The target is a cyclase from the Terrabacteria group, possibly a single domain of the protein.

Target sequence: MSYVVFRAKVADYDTWKQVFDEDATDRKSGGSEGGQLFRDASDPNLVFILFKWDLDKAREYGQSQHLQKKMQEAGVTEAPDIFFMEEVGQLSS

Starting nanobody, numbered sequentially along the chain: QVQLQESGGGLVQAGGSLRLSCAASGRISNIKKIGWFRKAPGKEREFVAAIIPPVDLIYYADSVKGRFAFSRDNAKNTVYLQMNSLKPEDTAVYYCVATTLERDSDGNPELIDYWGQGTQVTVSS

Structure prediction before any mutation:
Amino acid sequence: MSYVVFRAKVADYDTWKQVFDEDATDRKSGGSEGGQLFRDASDPNLVFILFKWDLDKAREYGQSQHLQKKMQEAGVTEAPDIFFMEEVGQLSS
Amino acid sequence: QVQLQESGGGLVQAGGSLRLSCAASGRISNIKKIGWFRKAPGKEREFVAAIIPPVDLIYYADSVKGRFAFSRDNAKNTVYLQMNSLKPEDTAVYYCVATTLERDSDGNPELIDYWGQGTQVTVSS
């Protein structure tokens, strides 16, 4: 099972969220199976996303000009952090 | 464990060009992101441009997009910032910054930023 972690600083969360939600169809077409969206507890403009995503498809999406254009439109203020990961276990506590 | 050496700053007239270089050494295989920030007097540090090596995504701040061009020479472990159409507002100390994923003394993962010494860019009107 593979995942992508995306961490980004945004200028304004509500503006970012609108553009992020508009991109949902393109992410699904690019192979995303959804995920969980988080905000830092202290900084509302620091977002984290854990996506379920085939890593080859996620790399292809991440290399697209589409993603770069969407991040600019959404107000991502700095280059994001992106990690490609495999699930190795689940924890009960 | 990453050392960064900037060069290429200087004084230039408005409308001119400069090319900044940043050579990386040390444990460079752990770099997840490398790029440039700048600091002008009386202002906070400002993101300029960076590359995310695993996907080669290059991201620019809106204020420099179309005027600055980021590039990389993997053989020399060096990134460049070609700065064209310079404005007095671009006057700042430019820092090369590399982000690595490392573990702290307790074994917890953390992102560590390594900063170069900075290079002064001054744009006269």

Every structure and effect described here comes from computational prediction, and none has been measured.

Leu57Ser+Tyr59Thr is flagged for a large predicted loss of affinity. In the starting design, which serves as the first baseline, the binder's CDR2 residue Leu57 rests on the target's helical Gln68 and Met71. Binder Tyr59 lies across target Met71, Gln72, Val76, Glu78 and Ala79 and hydrogen-bonds to the backbone of the first three. The mutant cannot be placed reliably on the target. Two small polar side chains probably leave too much of this surface uncovered, though their effects cannot be separated.

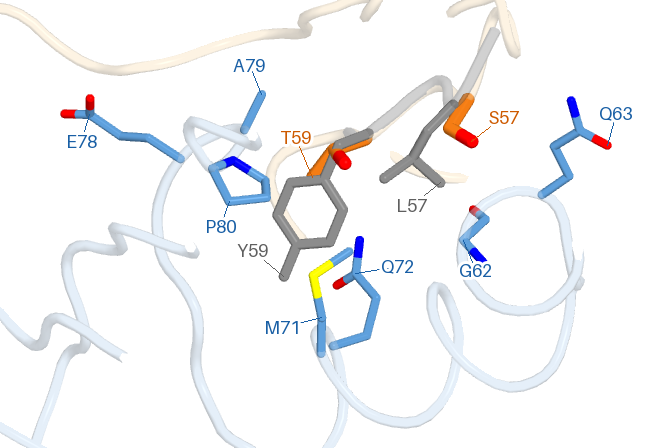
Leu57Ser+Tyr59Thr laid onto the baseline pose near target Met71, Gln72 and Ala79, with old side chains gray, new ones orange and target residues blue. These views use one predicted model apiece and draw its polar contacts as dashes; only those that persist from model to model count as bonds in the text.

Owing to Val55Ile+Leu57Met, the modelled complex strengthens. Binder Val55, in CDR2, touches only the target's strand residue Phe84, whereas isoleucine also reaches Gly62 and Ile82. Met57 keeps the leucine's contacts with target Gln68 and Met71 and adds Leu67. Both replacements stay hydrophobic and extend farther, which plausibly fills more of the space between helix and strand. Neither can be credited alone, and the pair becomes the baseline.

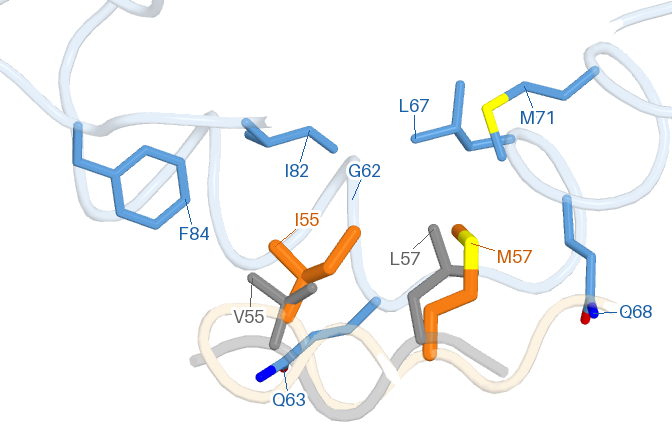
Val55Ile+Leu57Met beside target Gly62, Leu67, Gln68, Met71, Ile82 and Phe84.

The Tyr59Ser mutant is predicted to lose much of its affinity for the target. With this mutation alone, no dependable binding pose emerges. Serine retains a hydroxyl but lacks the ring that spans the target from Met71 on the helix to Ala79 in the loop, and it is probably too short to reach the same backbone partners. The binder evidently leans heavily on its tyrosine.

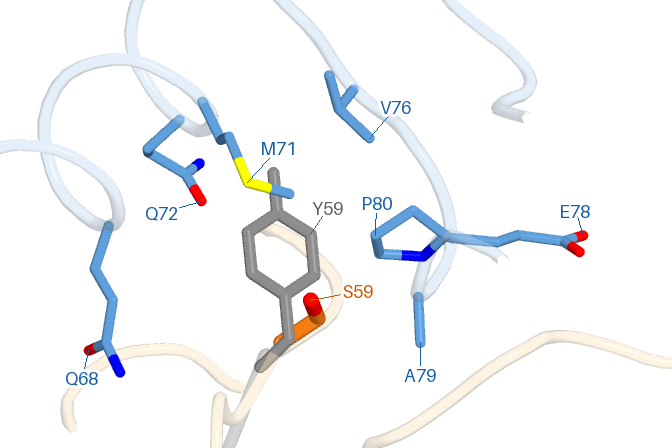
Tyr59Ser facing target Met71, Gln72, Val76, Glu78 and Ala79.

Modelling Pro54Ser suggests better binding to the target. At this CDR2 position, proline and serine alike only graze target Arg59, Gln63 and Phe84, and the neighbouring binder Ile55 actually loses its contact with target Ile82. The contacts therefore do not explain the gain. Removing proline's backbone constraint may let the loop settle more comfortably. Ser54 joins the baseline.

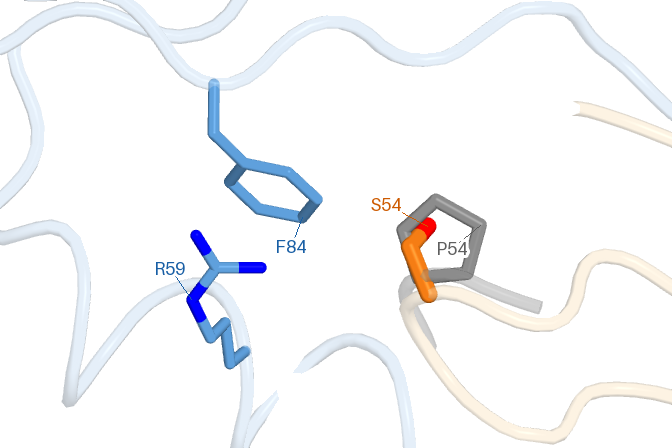
Pro54Ser near target Arg59 and Phe84.

Ile52Val+Asn108Thr is flagged as likely to leave affinity about the same. Binder Ile52, in CDR2, sits against the target's loop residues Ala79 and Pro80, which the shorter valine only brushes. Position 108 in CDR3 has no lasting contact with either side chain. Meanwhile binder Ser54, Ile55 and Met57 pick up target Phe84, Ile82 and Pro80, respectively, perhaps offsetting the lost methyl group. The baseline stays as it is.

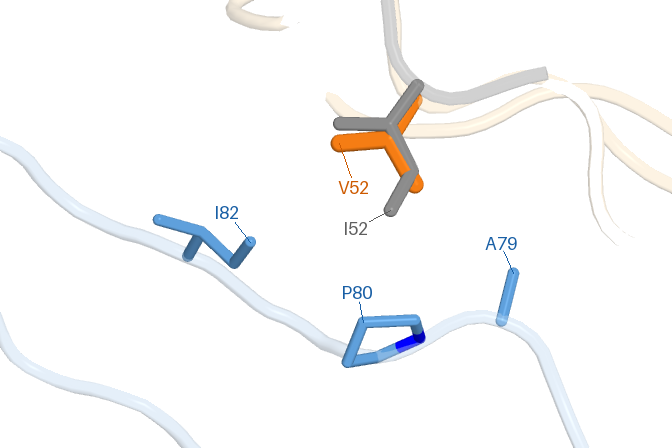
Ile52Val beside target Ala79, Pro80 and Ile82.

Owing to Tyr59Asn+Leu101Gly, the predicted complex weakens sharply. Asn59 keeps only target Ala79 from the tyrosine's broad footprint and makes none of its backbone hydrogen bonds. In CDR3, glycine gives up the hold that binder Leu101 has on the target's strand residue Phe83. The backbone hydrogen bond from binder Ile58 to target Gln68 also disappears. Two separate patches lose nonpolar cover at once, so either mutation could contribute.

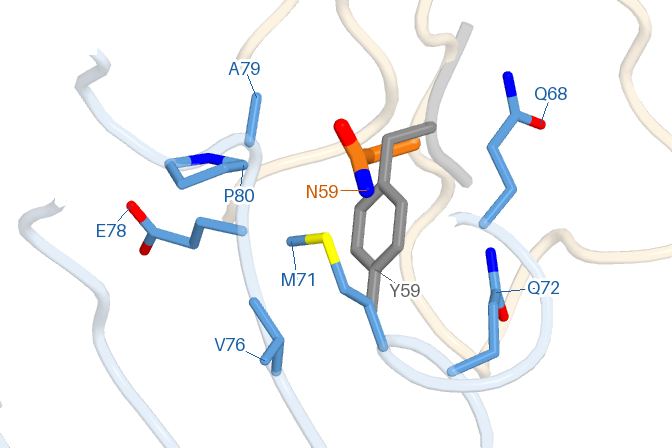
Tyr59Asn with target Met71, Gln72, Val76, Glu78 and Ala79.

The Ile55Leu+Tyr59Trp mutant is expected to lose affinity for the target. Binder Leu55 adds target Arg59, Gln63 and Ile82 to the isoleucine's Gly62 and Phe84. Trp59 covers the tyrosine's whole patch plus target Gln68 and Pro80, but the hydrogen bonds to the backbone of Met71 and Val76 are gone, and binder Met57 slips off target Leu67. The wider coverage may simply fail to repay those lost bonds, although the leucine's share is unknown.

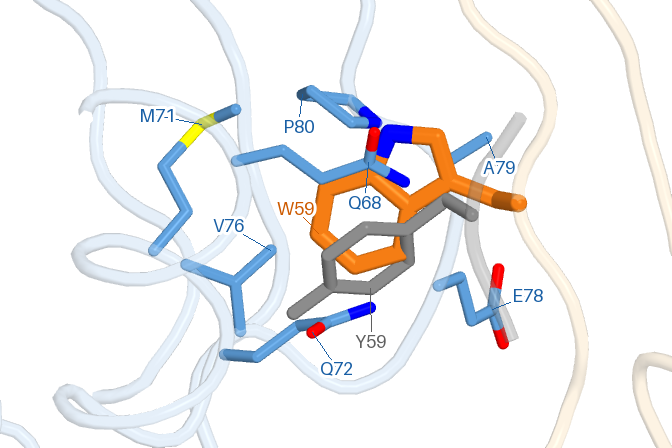
Tyr59Trp against target Gln68, Met71, Gln72, Val76, Ala79 and Pro80.

Evaluating Ala50Trp+Tyr59Leu suggests much poorer binding. In CDR2, Trp50 makes firm contact with target Ala79, which the alanine only skims. Leu59 touches just target Met71 and Pro80 and has no side-chain group for hydrogen bonding. The binder's framework residues Phe37 and Phe47 lose target Glu78 and Ala79, respectively, and binder Ile52 also loses Ala79. The bulky tryptophan may displace the target loop from its usual partners, compounding the removal of the tyrosine.

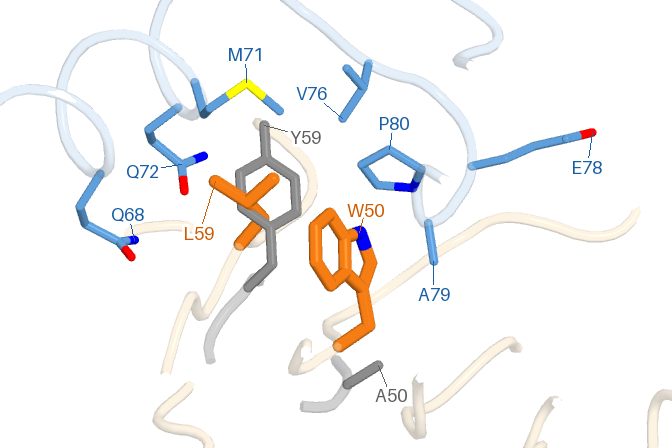
Ala50Trp+Tyr59Leu around target Met71, Glu78, Ala79 and Pro80.

Ile52Val+Glu102Asp is flagged for no appreciable change in predicted affinity. Binder Val52 again has only a light touch on target Ala79 and Pro80, while binder Ile55 regains target Ile82. Neither glutamate nor aspartate at CDR3 position 102 engages the target consistently. Valine has now been neutral alongside two different partner mutations, which suggests that position 52 tolerates a slightly smaller branched side chain. Neither mutation is kept.

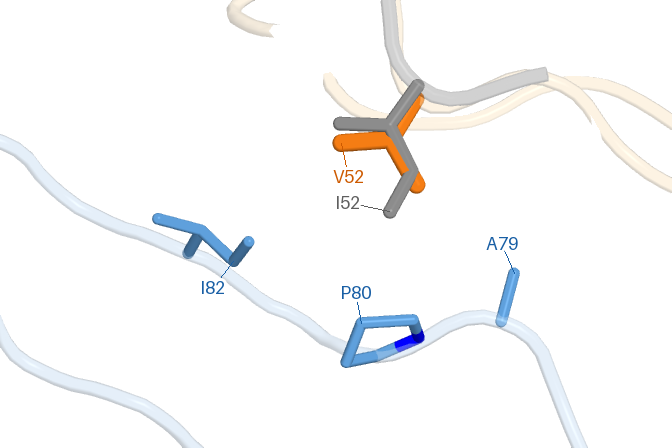
Ile52Val next to target Ala79, Pro80 and Ile82.

Owing to Ile52Phe, the modelled complex becomes far weaker. The phenylalanine keeps target Ala79 and Pro80 and also reaches Ile82, but its surroundings shift. Binder Lys33 in CDR1 loses its side-chain packing with target Ala79 and gains a hydrogen bond to the backbone of Pro80, while binder Met57 leaves target Leu67. A site that accepts isoleucine and valine seems too tight to take an aromatic ring without disturbing its neighbours.

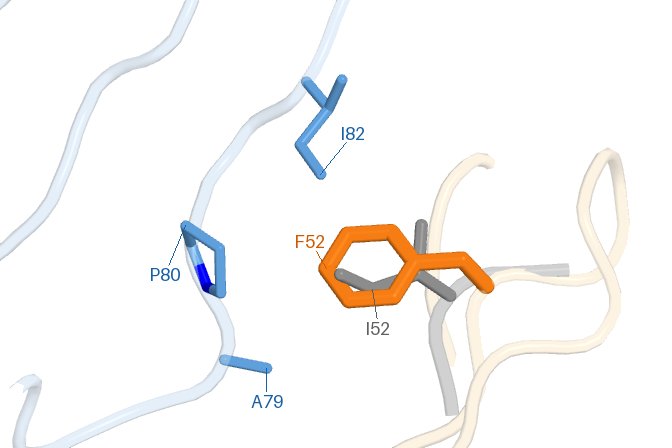
Ile52Phe against target Ala79, Pro80 and Ile82.

The Ile28Thr+Leu111Val mutant is predicted to gain affinity for the target. Position 28 in CDR1 stays clear of the target in both forms, and Val111 in CDR3 rests on target Phe83 just as leucine does. The new contacts arise elsewhere: binder Ile52 meets target Ile82, Ser54 meets Phe84, and Tyr59 meets Gln68. The nanobody may be seating more snugly overall, but the cause cannot be assigned to one mutation. Both enter the baseline.

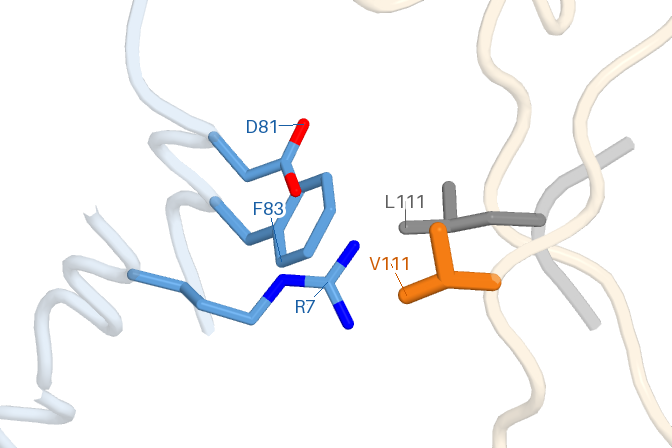
Leu111Val near target Arg7, Asp81 and Phe83.

Modelling Tyr59His+Val111His points to much poorer binding. Binder His59 preserves most of the tyrosine's footprint, hydrogen-bonding to target Gln72 and the backbone of Val76, but loses the Gln68 contact and the bond to the backbone of Met71. His111 still touches target Phe83, while binder Lys32 and Ser54 lose Phe83 and Phe84, respectively. Histidine may be too short at 59 and too polar at 111, although the modest contact changes only partly explain so large a drop.

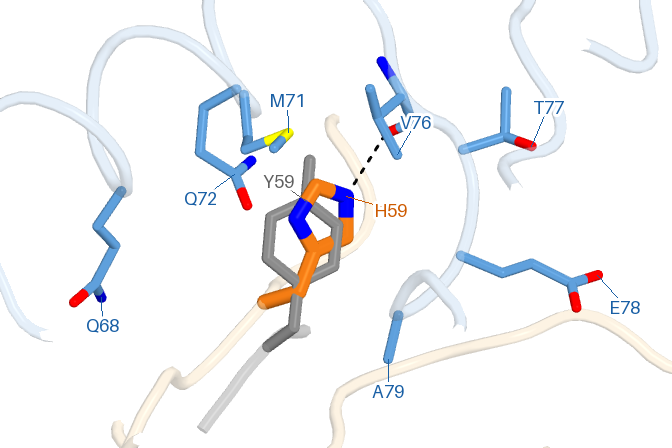
Tyr59His with target Gln68, Met71, Gln72, Val76 and Ala79.

Tyr59Phe+Val111Phe is flagged for a steep fall in predicted affinity. Binder Phe59 still covers target Met71, Val76, Glu78 and Ala79 and adds Pro80, but it loses Gln68, Gln72 and the backbone hydrogen bonds. Phe111 keeps target Phe83 and extends to Arg7 on a strand. Since phenylalanine is tyrosine without the hydroxyl, the result is consistent with that group anchoring the ring, though extra bulk at 111 could also be costly.

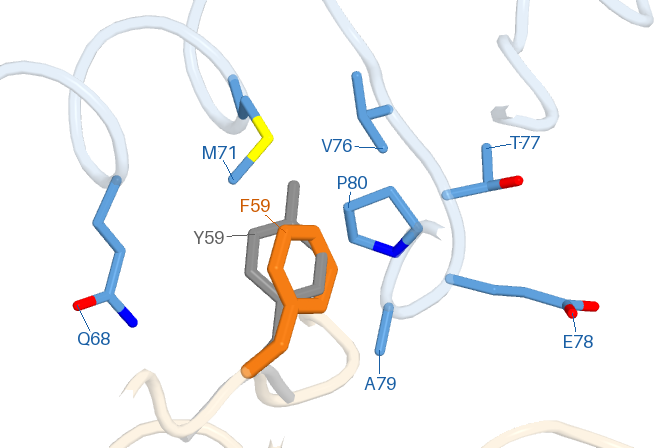
Tyr59Phe against target Met71, Val76, Glu78, Ala79 and Pro80.

Owing to Leu101Asp+Val111Ala, the complex is expected to weaken. Both CDR3 residues lean on target Phe83 in the baseline, and neither replacement keeps a stable contact. Aspartate is a poor partner for an aromatic face, and alanine is probably too short to reach it. The binder's CDR2 also lets go of target Ile82, Phe84 and Gln68 at positions 52, 54 and 59. With Tyr59 retained, this mutant suggests that the Phe83 patch matters in its own right.

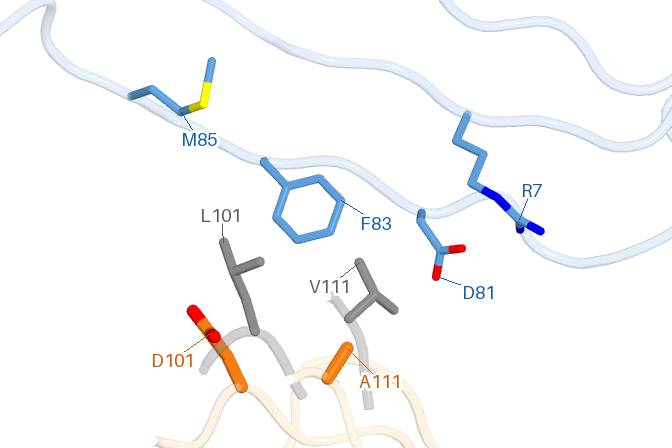
Leu101Asp+Val111Ala near target Arg7, Asp81, Phe83 and Met85.

The Ser54Ile+Tyr59Ala mutant is predicted to lose affinity for the target. Binder Ile54 keeps target Phe84 but lacks the backbone hydrogen bond that Ser54 makes to target Arg59 in the current baseline. Ala59 retains only target Ala79, and binder Met57 shifts from target Leu67 to Pro80. Losing the tyrosine's ring and hydrogen bonds is the likeliest cause. The contacts do not show why the penalty is milder than for Tyr59Ser.

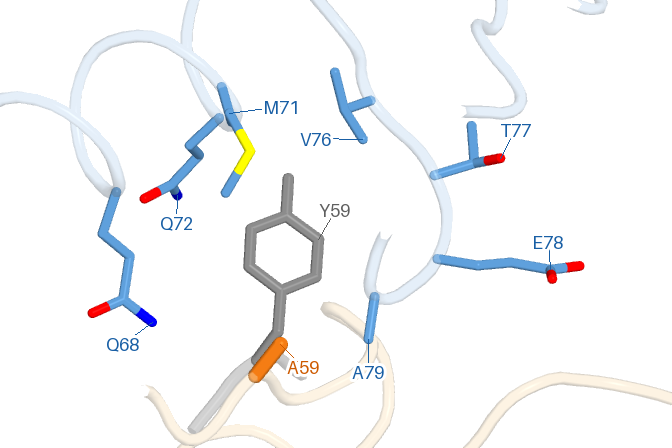
Tyr59Ala facing target Met71, Gln72, Val76, Glu78 and Ala79.

Evaluating Ile55Lys suggests far poorer binding. Binder Ile55 sits between the target's helical Gly62 and its strand residue Phe84, and with lysine there the prediction settles on no reliable complex. Valine, isoleucine and leucine all find a place at this site. Lysine probably pays to bury a charge in nonpolar surroundings, and the target's nearby Arg59 may repel it as well.

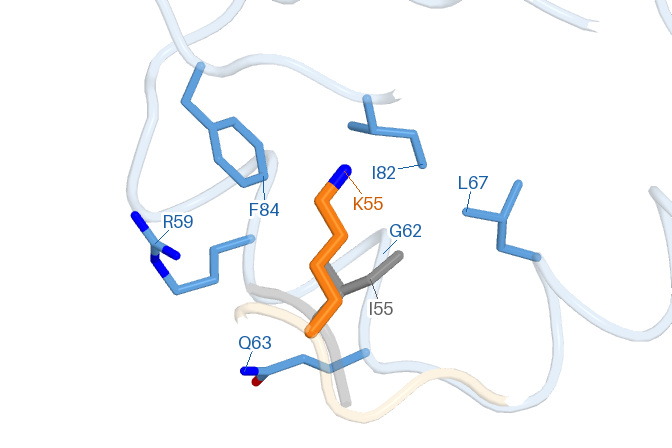
Ile55Lys laid onto the baseline pose among target Arg59, Gly62, Leu67, Ile82 and Phe84.

Ile52Pro is flagged for a large predicted loss of affinity. Binder Ile52 contacts target Ala79, Pro80 and Ile82 in the baseline, whereas the mutant yields no trustworthy pose. Size alone is an unlikely cause, since valine is tolerated. Proline removes a backbone hydrogen-bond donor and restricts the chain, so it may distort the CDR2 segment that presents positions 54 to 59.

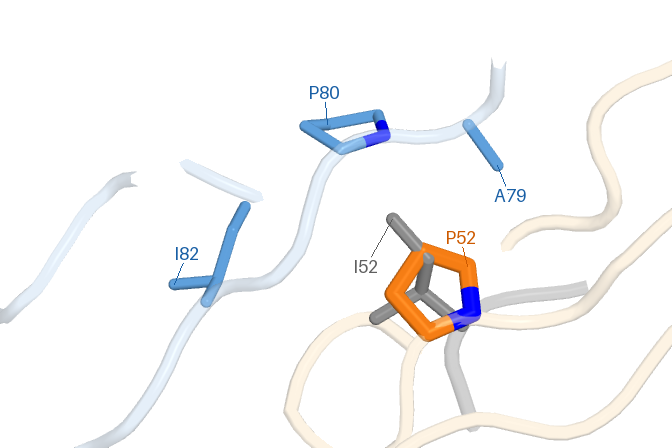
Ile52Pro beside target Ala79, Pro80 and Ile82.

The best design overall carries Ile28Thr+Pro54Ser+Val55Ile+Leu57Met+Leu111Val. It is predicted to bind far better than the starting nanobody, and its interface is modelled with confidence.

Final sequence: QVQLQESGGGLVQAGGSLRLSCAASGRTSNIKKIGWFRKAPGKEREFVAAIIPSIDMIYYADSVKGRFAFSRDNAKNTVYLQMNSLKPEDTAVYYCVATTLERDSDGNPEVIDYWGQGTQVTVSS

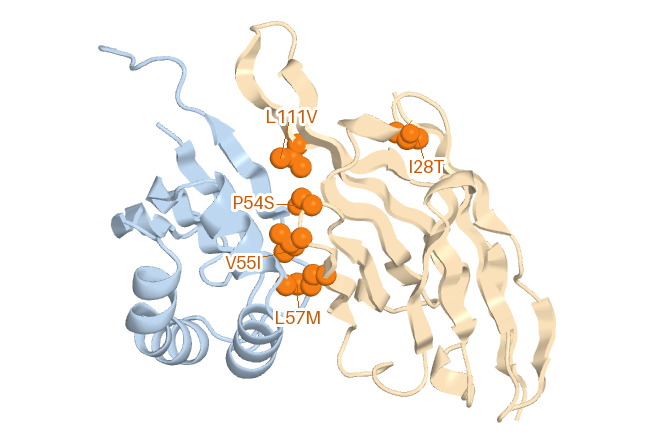
The whole final complex, with the target pale blue, the binder pale orange and side chains that differ from the start shown as orange spheres.

The predictions favor a binder whose CDR2 bridges the target's helical surface, the Val76 to Pro80 loop and the following strand. Tyrosine at binder position 59 is central, offering both a ring that spans helix and loop and hydrogen bonding to the backbone of target Met71 and Val76. Every mutant that replaces it fares worse, although only serine is tested alone. Around it, the models prefer a compact branched side chain at 52, isoleucine or valine, and serine over proline at 54. They also favor isoleucine at 55 against target Gly62 and Phe84, together with methionine at 57 against Leu67, Gln68 and Met71.

In the binder's CDR3, the predictions favor moderate aliphatic side chains, Leu101 and Val111, over target Phe83. Binder Lys33 forms a salt bridge with target Asp81, and framework Phe37 and Phe47 cradle the target loop at Glu78 and Ala79; these persist in the final design but are never mutated. The changes to avoid are an aromatic ring or proline at 52, lysine at 55, replacement of Tyr59, and stripping the hydrophobic cover from target Phe83. A longer list of contacts does not by itself make a better predicted binder, especially when added bulk displaces neighbours or costs hydrogen bonds.